The target is a winged helix-turn-helix transcriptional regulator from a Methanomicrobia archaeon.

Target sequence: MKLSPRESELLEDANIFEHPVRCQIVELLAEQPMHINALSRALGEERGLVGYHLSTLQEHGFVTSKYKIFFLLEQRGIALRLYTVTDKVAAAKAKSG

Starting minibinder sequence: GGERRAYIKRVGDAFEDLNVETVETFQRINRLADDEERRREQRRASREAIARYERLLAENPSAFRAKPDQGASARGHIEMFKRVL

A model of the two together, with the target as the first chain:
Amino acid sequence: MKLSPRESELLEDANIFEHPVRCQIVELLAEQPMHINALSRALGEERGLVGYHLSTLQEHGFVTSKYKIFFLLEQRGIALRLYTVTDKVAAAKAKSG
Amino acid sequence: GGERRAYIKRVGDAFEDLNVETVETFQRINRLADDEERRREQRRASREAIARYERLLAENPSAFRAKPDQGASARGHIEMFKRVL
Repeated sequence: MKLSPRESELLEDANIFEHPVRCQIVELLAEQPMHINALSRALGEERGLVGYHLSTLQEHGFVTSKYKIFFLLEQRGIALRLYTVTDKVAAAKAKSG
Repeated sequence: GGERRAYIKRVGDAFEDLNVETVETFQRINRLADDEERRREQRRASREAIARYERLLAENPSAFRAKPDQGASARGHIEMFKRVL
């Protein structure tokens, strides 16, 4: 049986969320943007593993990142990379259901 | 080839980790209610941050030559903290 393009996309999206770590990352980021070290601590997983799963989620459009400046002293700050979910996460969760 | 890229990545990751640790340290310090304690802790943390960024740059010159934007950023952080002292 051949799958339609929509059915193939749903299976691919479901596959992305089959991994428990990727699912947990998405759940954490749905609550608030986070940098990779916060994700590692919340999950109890090494930075390298979390980075790998973040890359997978980014490649499939579920997560994006941007730098945010955190001001420490009088308008001077340090930029941290924050990850966040995209609207694709809500669409994928509704379909998997 | 791949070993050099992996090394450069590890230094960049260490730089980002230091940025996170530094931000978290100052966020905690900046919530201190006592002005004198807060300013004392800010100076202490600034000296420590300077030392850590300087060490990272000094120990990895080729990695920061390969990623000059990160090197410039690290030097900018050092200058920022020196102005506090």

All structures and binding outcomes here are computational estimates, and none has been measured.

What does E16D/V20A/F26D do to the starting binder? Predicted affinity is about the same, so the start remains the running best. In the binder's first helix, the shorter D16 gives up a salt bridge to target R47, A20 keeps target H35 and L80 but leaves N37, and D26 lies against target L72 as F26 did. New hydrogen bonds to target R76 may offset the losses.

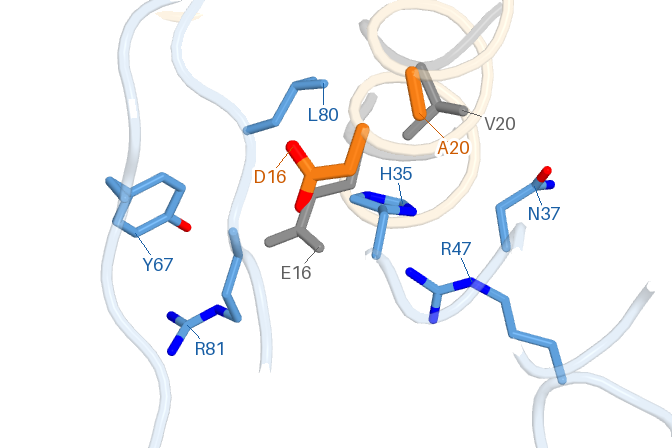
V20A and E16D near target H35, N37, R47 and L80, with old side chains gray, new ones orange and target residues blue. Throughout, dashed lines are the polar contacts of just the one model drawn; the description keeps to bonds found in a majority of the models.

How does E16I/N30M fare? It is far inferior by the score and is dropped. The binder cannot be placed reliably, so its new contacts are unknown. Isoleucine cannot reproduce E16's salt bridge to target R47, and methionine lacks the amide with which N30 bonded to the backbone of target L72. Either loss could matter.

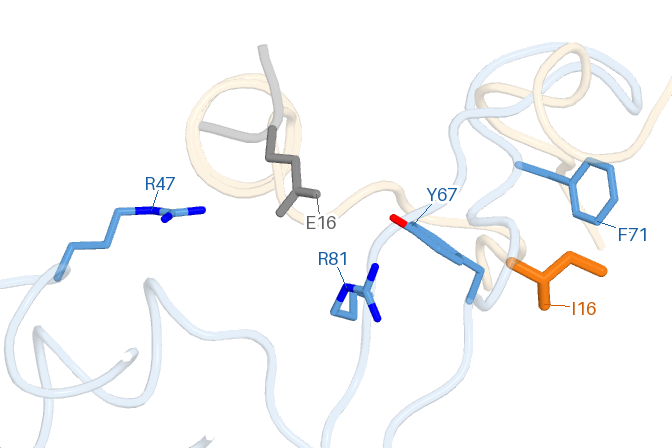
E16I laid onto the earlier design's pose, near target R47 and Y67.

What follows from F26L/H77W? Predicted affinity decreases sharply, and the start is kept. F26 rested on target L72, and H77, in the fourth helix, on target I78. Reshaping both may spoil the fit to these hydrophobic residues, but no dependable complex emerges to confirm it.

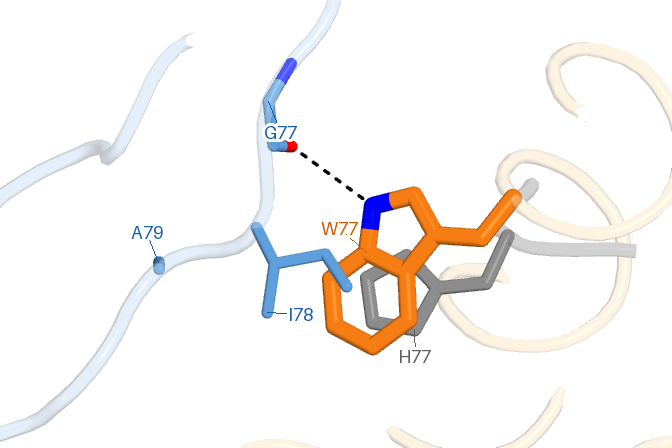
H77W beside target G77, I78 and A79.

What happens with V20A/F26D alone? This design is expected to be a stronger binder and becomes the running best. A20 still touches target H35 and L80, and D26 target L72. Binder D17 now lies against target N37 instead of hydrogen bonding to it, while binder H77 gains packing and a hydrogen bond with target R76. Smaller side chains may let the helices settle differently. Comparison with the first design suggests that E16D cancels the gain in this setting.

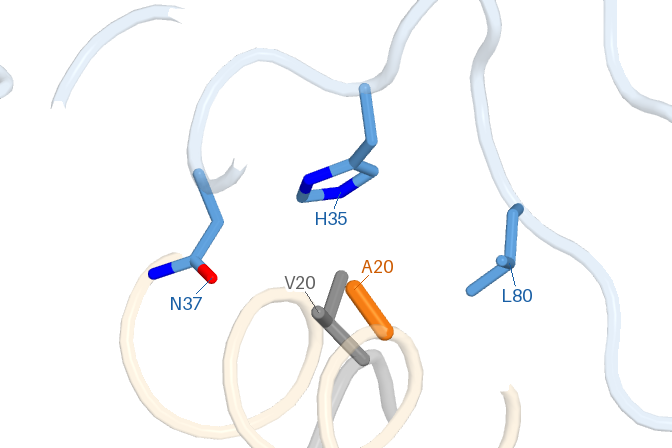
V20A beside target H35, N37 and L80.

With those swaps carried forward, how does H77W/M80S compare? The calculation disfavors it. W77 spreads over target L72, R76, G77 and I78 but loses the hydrogen bond to R76. Nearby, the small, polar S80 gives up most of methionine's contact with target L72, L73 and R76, and binder E16 loses its salt bridge. The larger ring apparently cannot compensate.

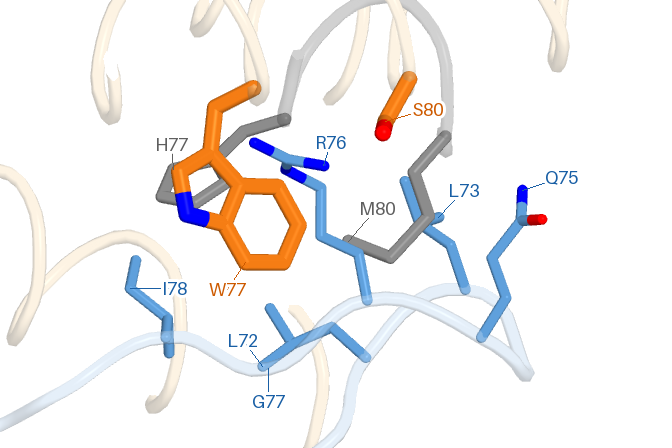
H77W and M80S among target L72, L73, R76 and I78.

Where does D13R/H77Q land? It is predicted to be harmful and is set aside. Q77 preserves histidine's hydrogen bond to target R76 and its packing. In the first helix, however, R13 replaces a salt bridge to target R47 with two neighboring positive charges, making repulsion the likelier cause.

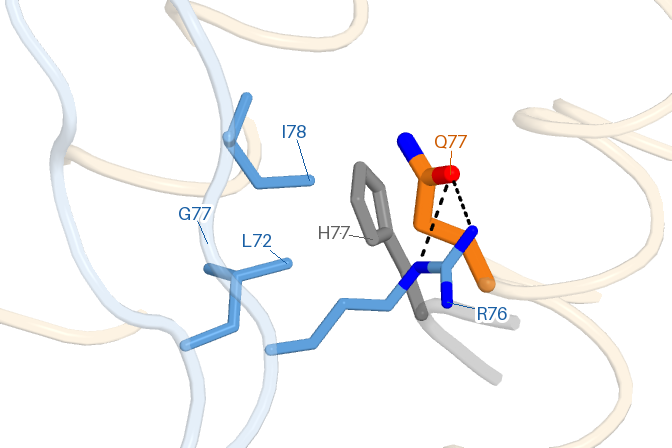
H77Q beside target R76 and I78.

What is the effect of E21N/A72L? The design is expected to be a much weaker binder. E21 only grazed target N37 and R41, and N21 has no lasting contact. Binder position 72 just brushes target R76 with either side chain. These contacts do not explain so large a decline.

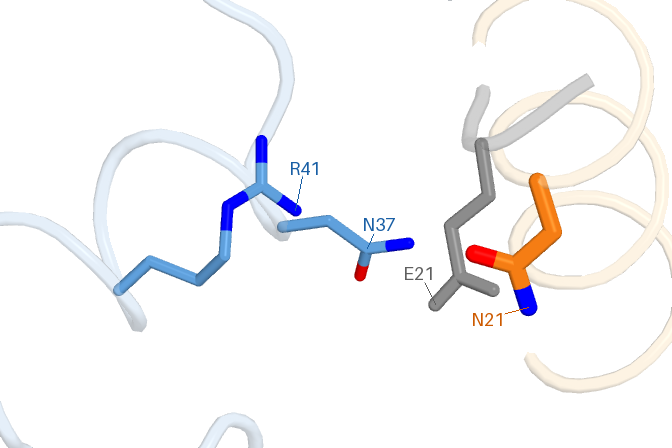
E21N near target N37 and R41.

How does the calculation judge V23M/S73T? It strongly disfavors the pair. M23 keeps valine's contacts with target F70, I78 and L80 and adds L72, yet binder A20 leaves target L80 and binder D17 stops packing against target N37. The longer side chain may displace the first helix. In the fourth helix, T73 also loses the backbone hydrogen bond between S73 and target R76, so neither swap can be blamed alone.

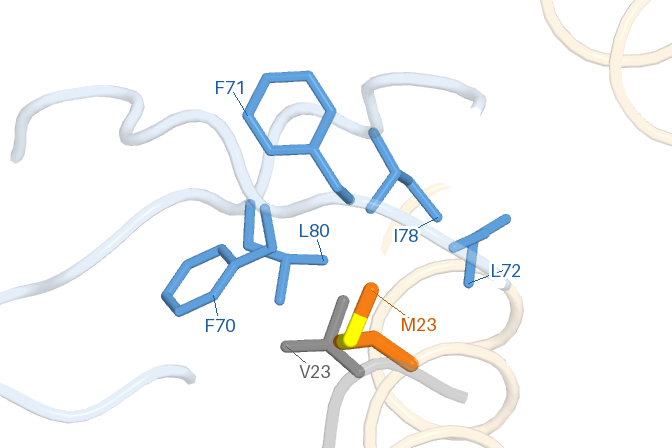
V23M among target F70, L72, I78 and L80.

What about E21D/A72L? Predicted affinity decreases, leaving the running best in place. D21 only skims target N37, as binder L72 does target R76. The decline is smaller than with E21N/A72L, so aspartate suits position 21 better than asparagine here, perhaps because it keeps a negative charge near target R41. The remaining penalty could come from either swap.

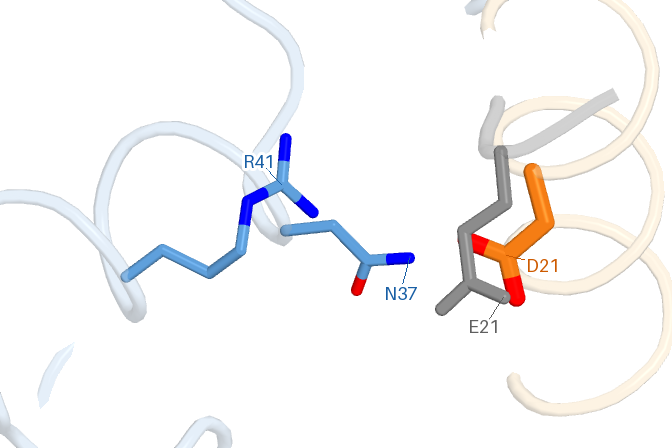
E21D near target N37 and R41.

What comes of S73E/H77Y? It is superior by the score and becomes the running best. Both positions give up hydrogen bonds to target R76, but Y77 still lies against target R76 and I78, and binder E21 gains contact with target N37. Tyrosine's broad ring may cover this surface well, or E73 may attract the arginine from a distance. The contacts do not settle the reason.

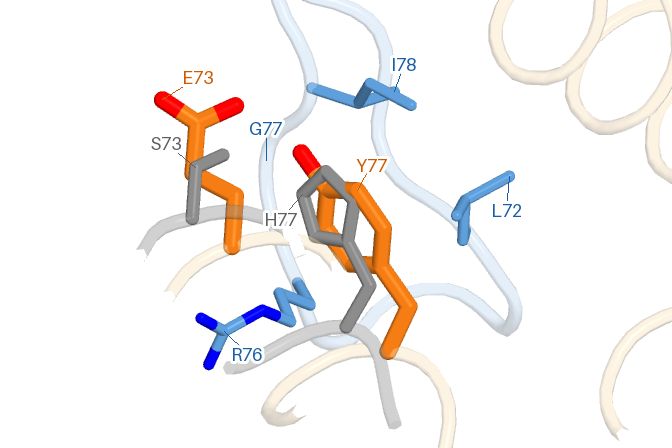
H77Y and S73E near target R76 and I78.

On that background, what does A20K/Q42N do? It is predicted to be very harmful, and no trustworthy placement is found. A20 sat against target H35 and L80, where a long, charged lysine may not fit. Shortening Q42, in the second helix, could also cost its contact with target L73.

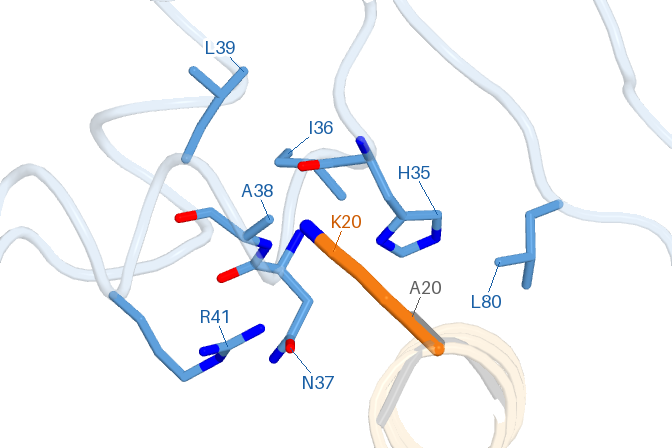
A20K laid onto the earlier design's pose, near target H35, N37 and L80.

How does D17A/V84T turn out? Predicted affinity decreases steeply, and the binder's position becomes uncertain. Alanine removes the carboxylate of D17, which paired with target R47 beside N37. Threonine puts a hydroxyl where V84 met the hydrophobic target L73. Either could account for the decline.

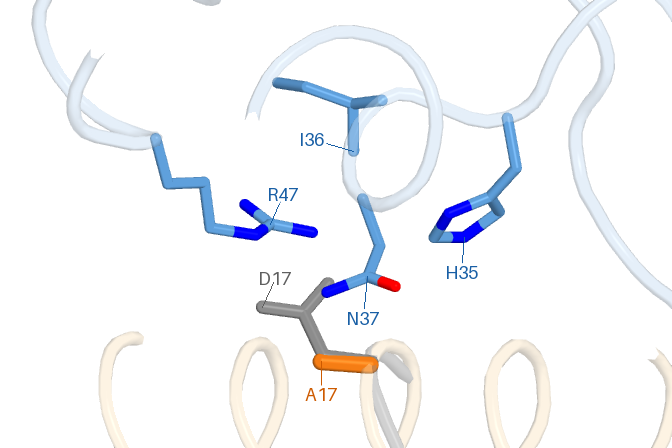
D17A laid onto the earlier design's pose, near target N37 and R47.

What does E16D/D35P/Q70R bring? The calculation favors it, and all three swaps enter the running best. D16 keeps the salt bridge to target R47, lies against that residue and adds a hydrogen bond to target H35. Binder positions 35 and 70, in the second and fourth helices, have no persistent target contact before or after. D16 offers the visible explanation, but it did not help earlier, so its value may depend on the other swaps, or the gain may arise indirectly from P35 or R70.

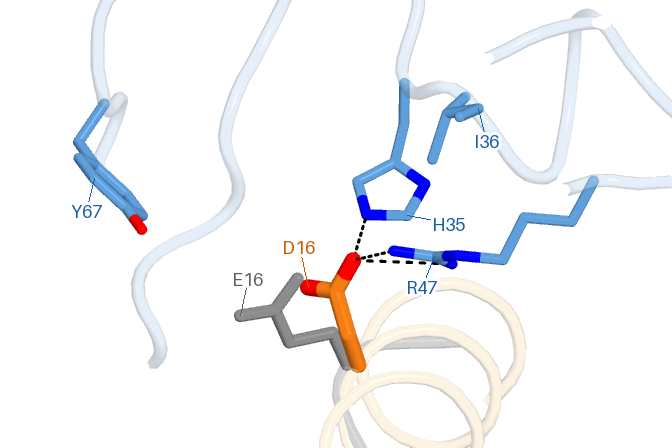
E16D beside target H35 and R47.

How does Y77S/V84F compare? It is predicted to be harmless but brings no gain, so it is not kept. S77 trades tyrosine's packing against target L72, R76 and I78 for a hydrogen bond to R76, while F84 retains valine's contact with target L73. Binder V23 and F81 both pick up target L72, which may make up for the missing tyrosine.

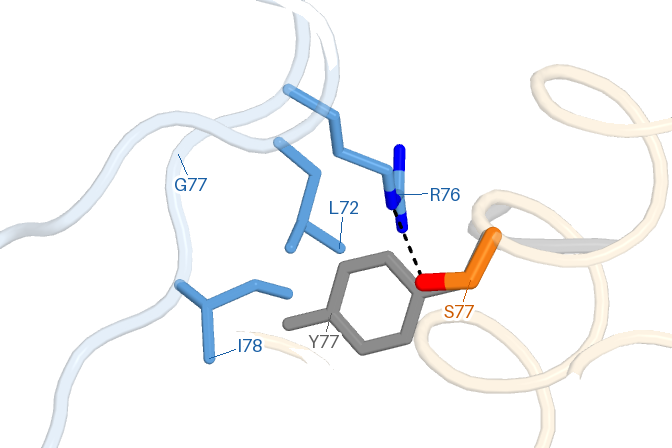
Y77S near target L72, R76 and I78.

What results from D16E/T22D? The design is far inferior by the score and has no reliable arrangement on the target. Lengthening D16 may disturb its bonds to target H35 and R47, although glutamate served in earlier running bests. That casts more suspicion on D22, which puts a charge where threonine touched the hydrophobic target L72.

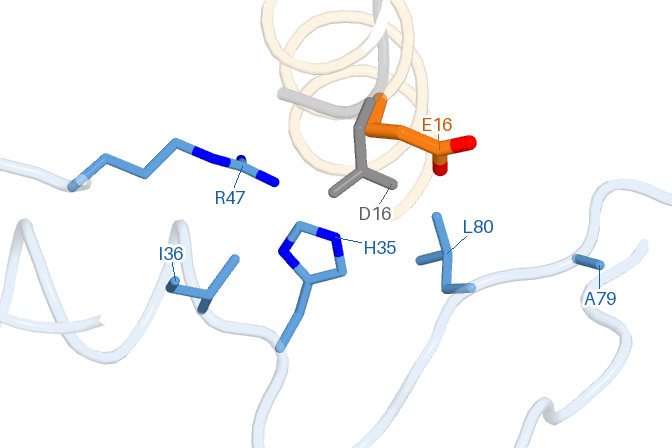
D16E laid onto the earlier design's pose, near target H35 and R47.

What does E24L/D26N change? A much weaker binder is expected, and the pair is discarded. Leucine cannot form E24's salt bridge to target R41. N26 still touches target L72 but loses aspartate's hydrogen bond to the backbone of target L73. Binder D17 and A20 shed contacts too, suggesting that one or both of the removed acids help seat the first helix.

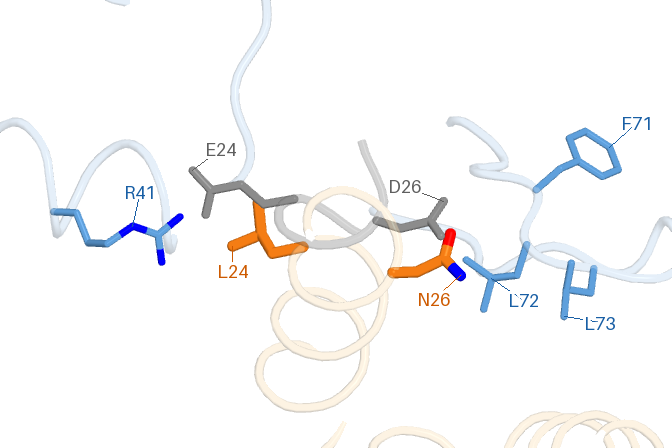
D26N and E24L near target R41, L72 and L73.

How does D13N/Y77L fare? Predicted affinity is essentially unchanged, and the running best stays. N13 replaces the salt bridge to target R47 with a hydrogen bond, while L77 keeps target R76 and I78 but leaves L72, which binder V23 now reaches. In this combination, neither the charge at 13 nor the ring at 77 appears essential.

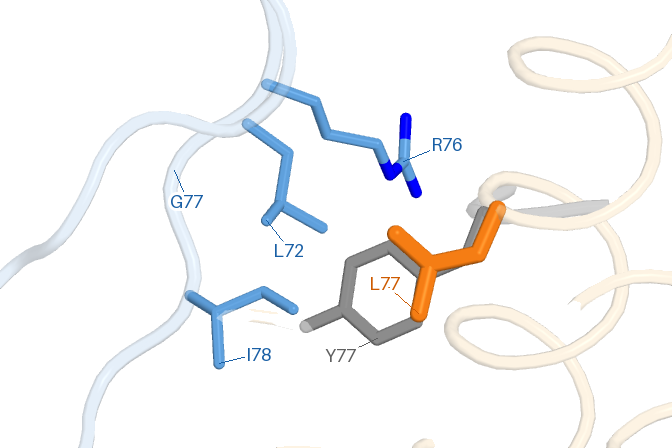
Y77L near target L72, R76 and I78.

The best design overall carries E16D/V20A/F26D/D35P/Q70R/S73E/H77Y. It is far superior to the start by the score, and its interface is predicted with confidence.

Final sequence: GGERRAYIKRVGDAFDDLNAETVETDQRINRLADPEERRREQRRASREAIARYERLLAENPSAFRAKPDRGAEARGYIEMFKRVL

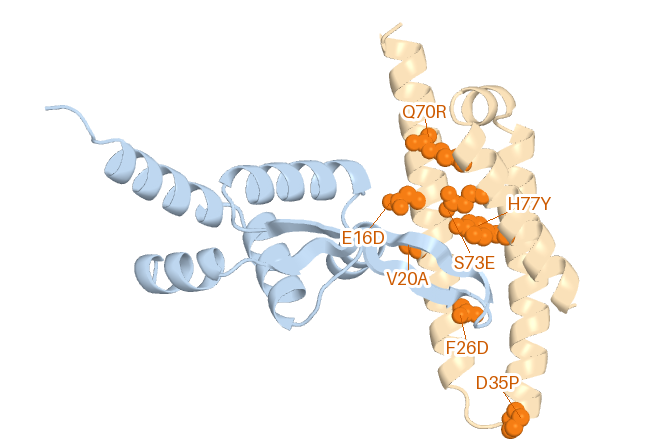
The final complex, with the target pale blue, the binder pale orange and side chains that differ from the start as orange spheres.

Against this target, the predictions favor a first helix with acids flanking a compact nonpolar center. Binder D13, D16 and D17 gather around target R47, binder E24 pairs with target R41, and binder D26 bonds to the backbone of target L73. Between them, a small A20 fits against target H35, N37 and L80, binder V23 meets target F70, I78 and L80, and binder E21 hydrogen bonds to target N37. On the fourth helix, hydrophobic M80, F81 and V84 cover target L73. Binder Y77 lies over target L72, R76 and I78, though serine and leucine are tolerated there alongside their accompanying swaps.

The cautions are less certain, because the swaps came in groups. The predictions disfavor designs with a positive charge at binder position 13 or 20, a negative charge at 22, a longer side chain at 23, a small polar one at 80, or no acid at 17, 21 or 24.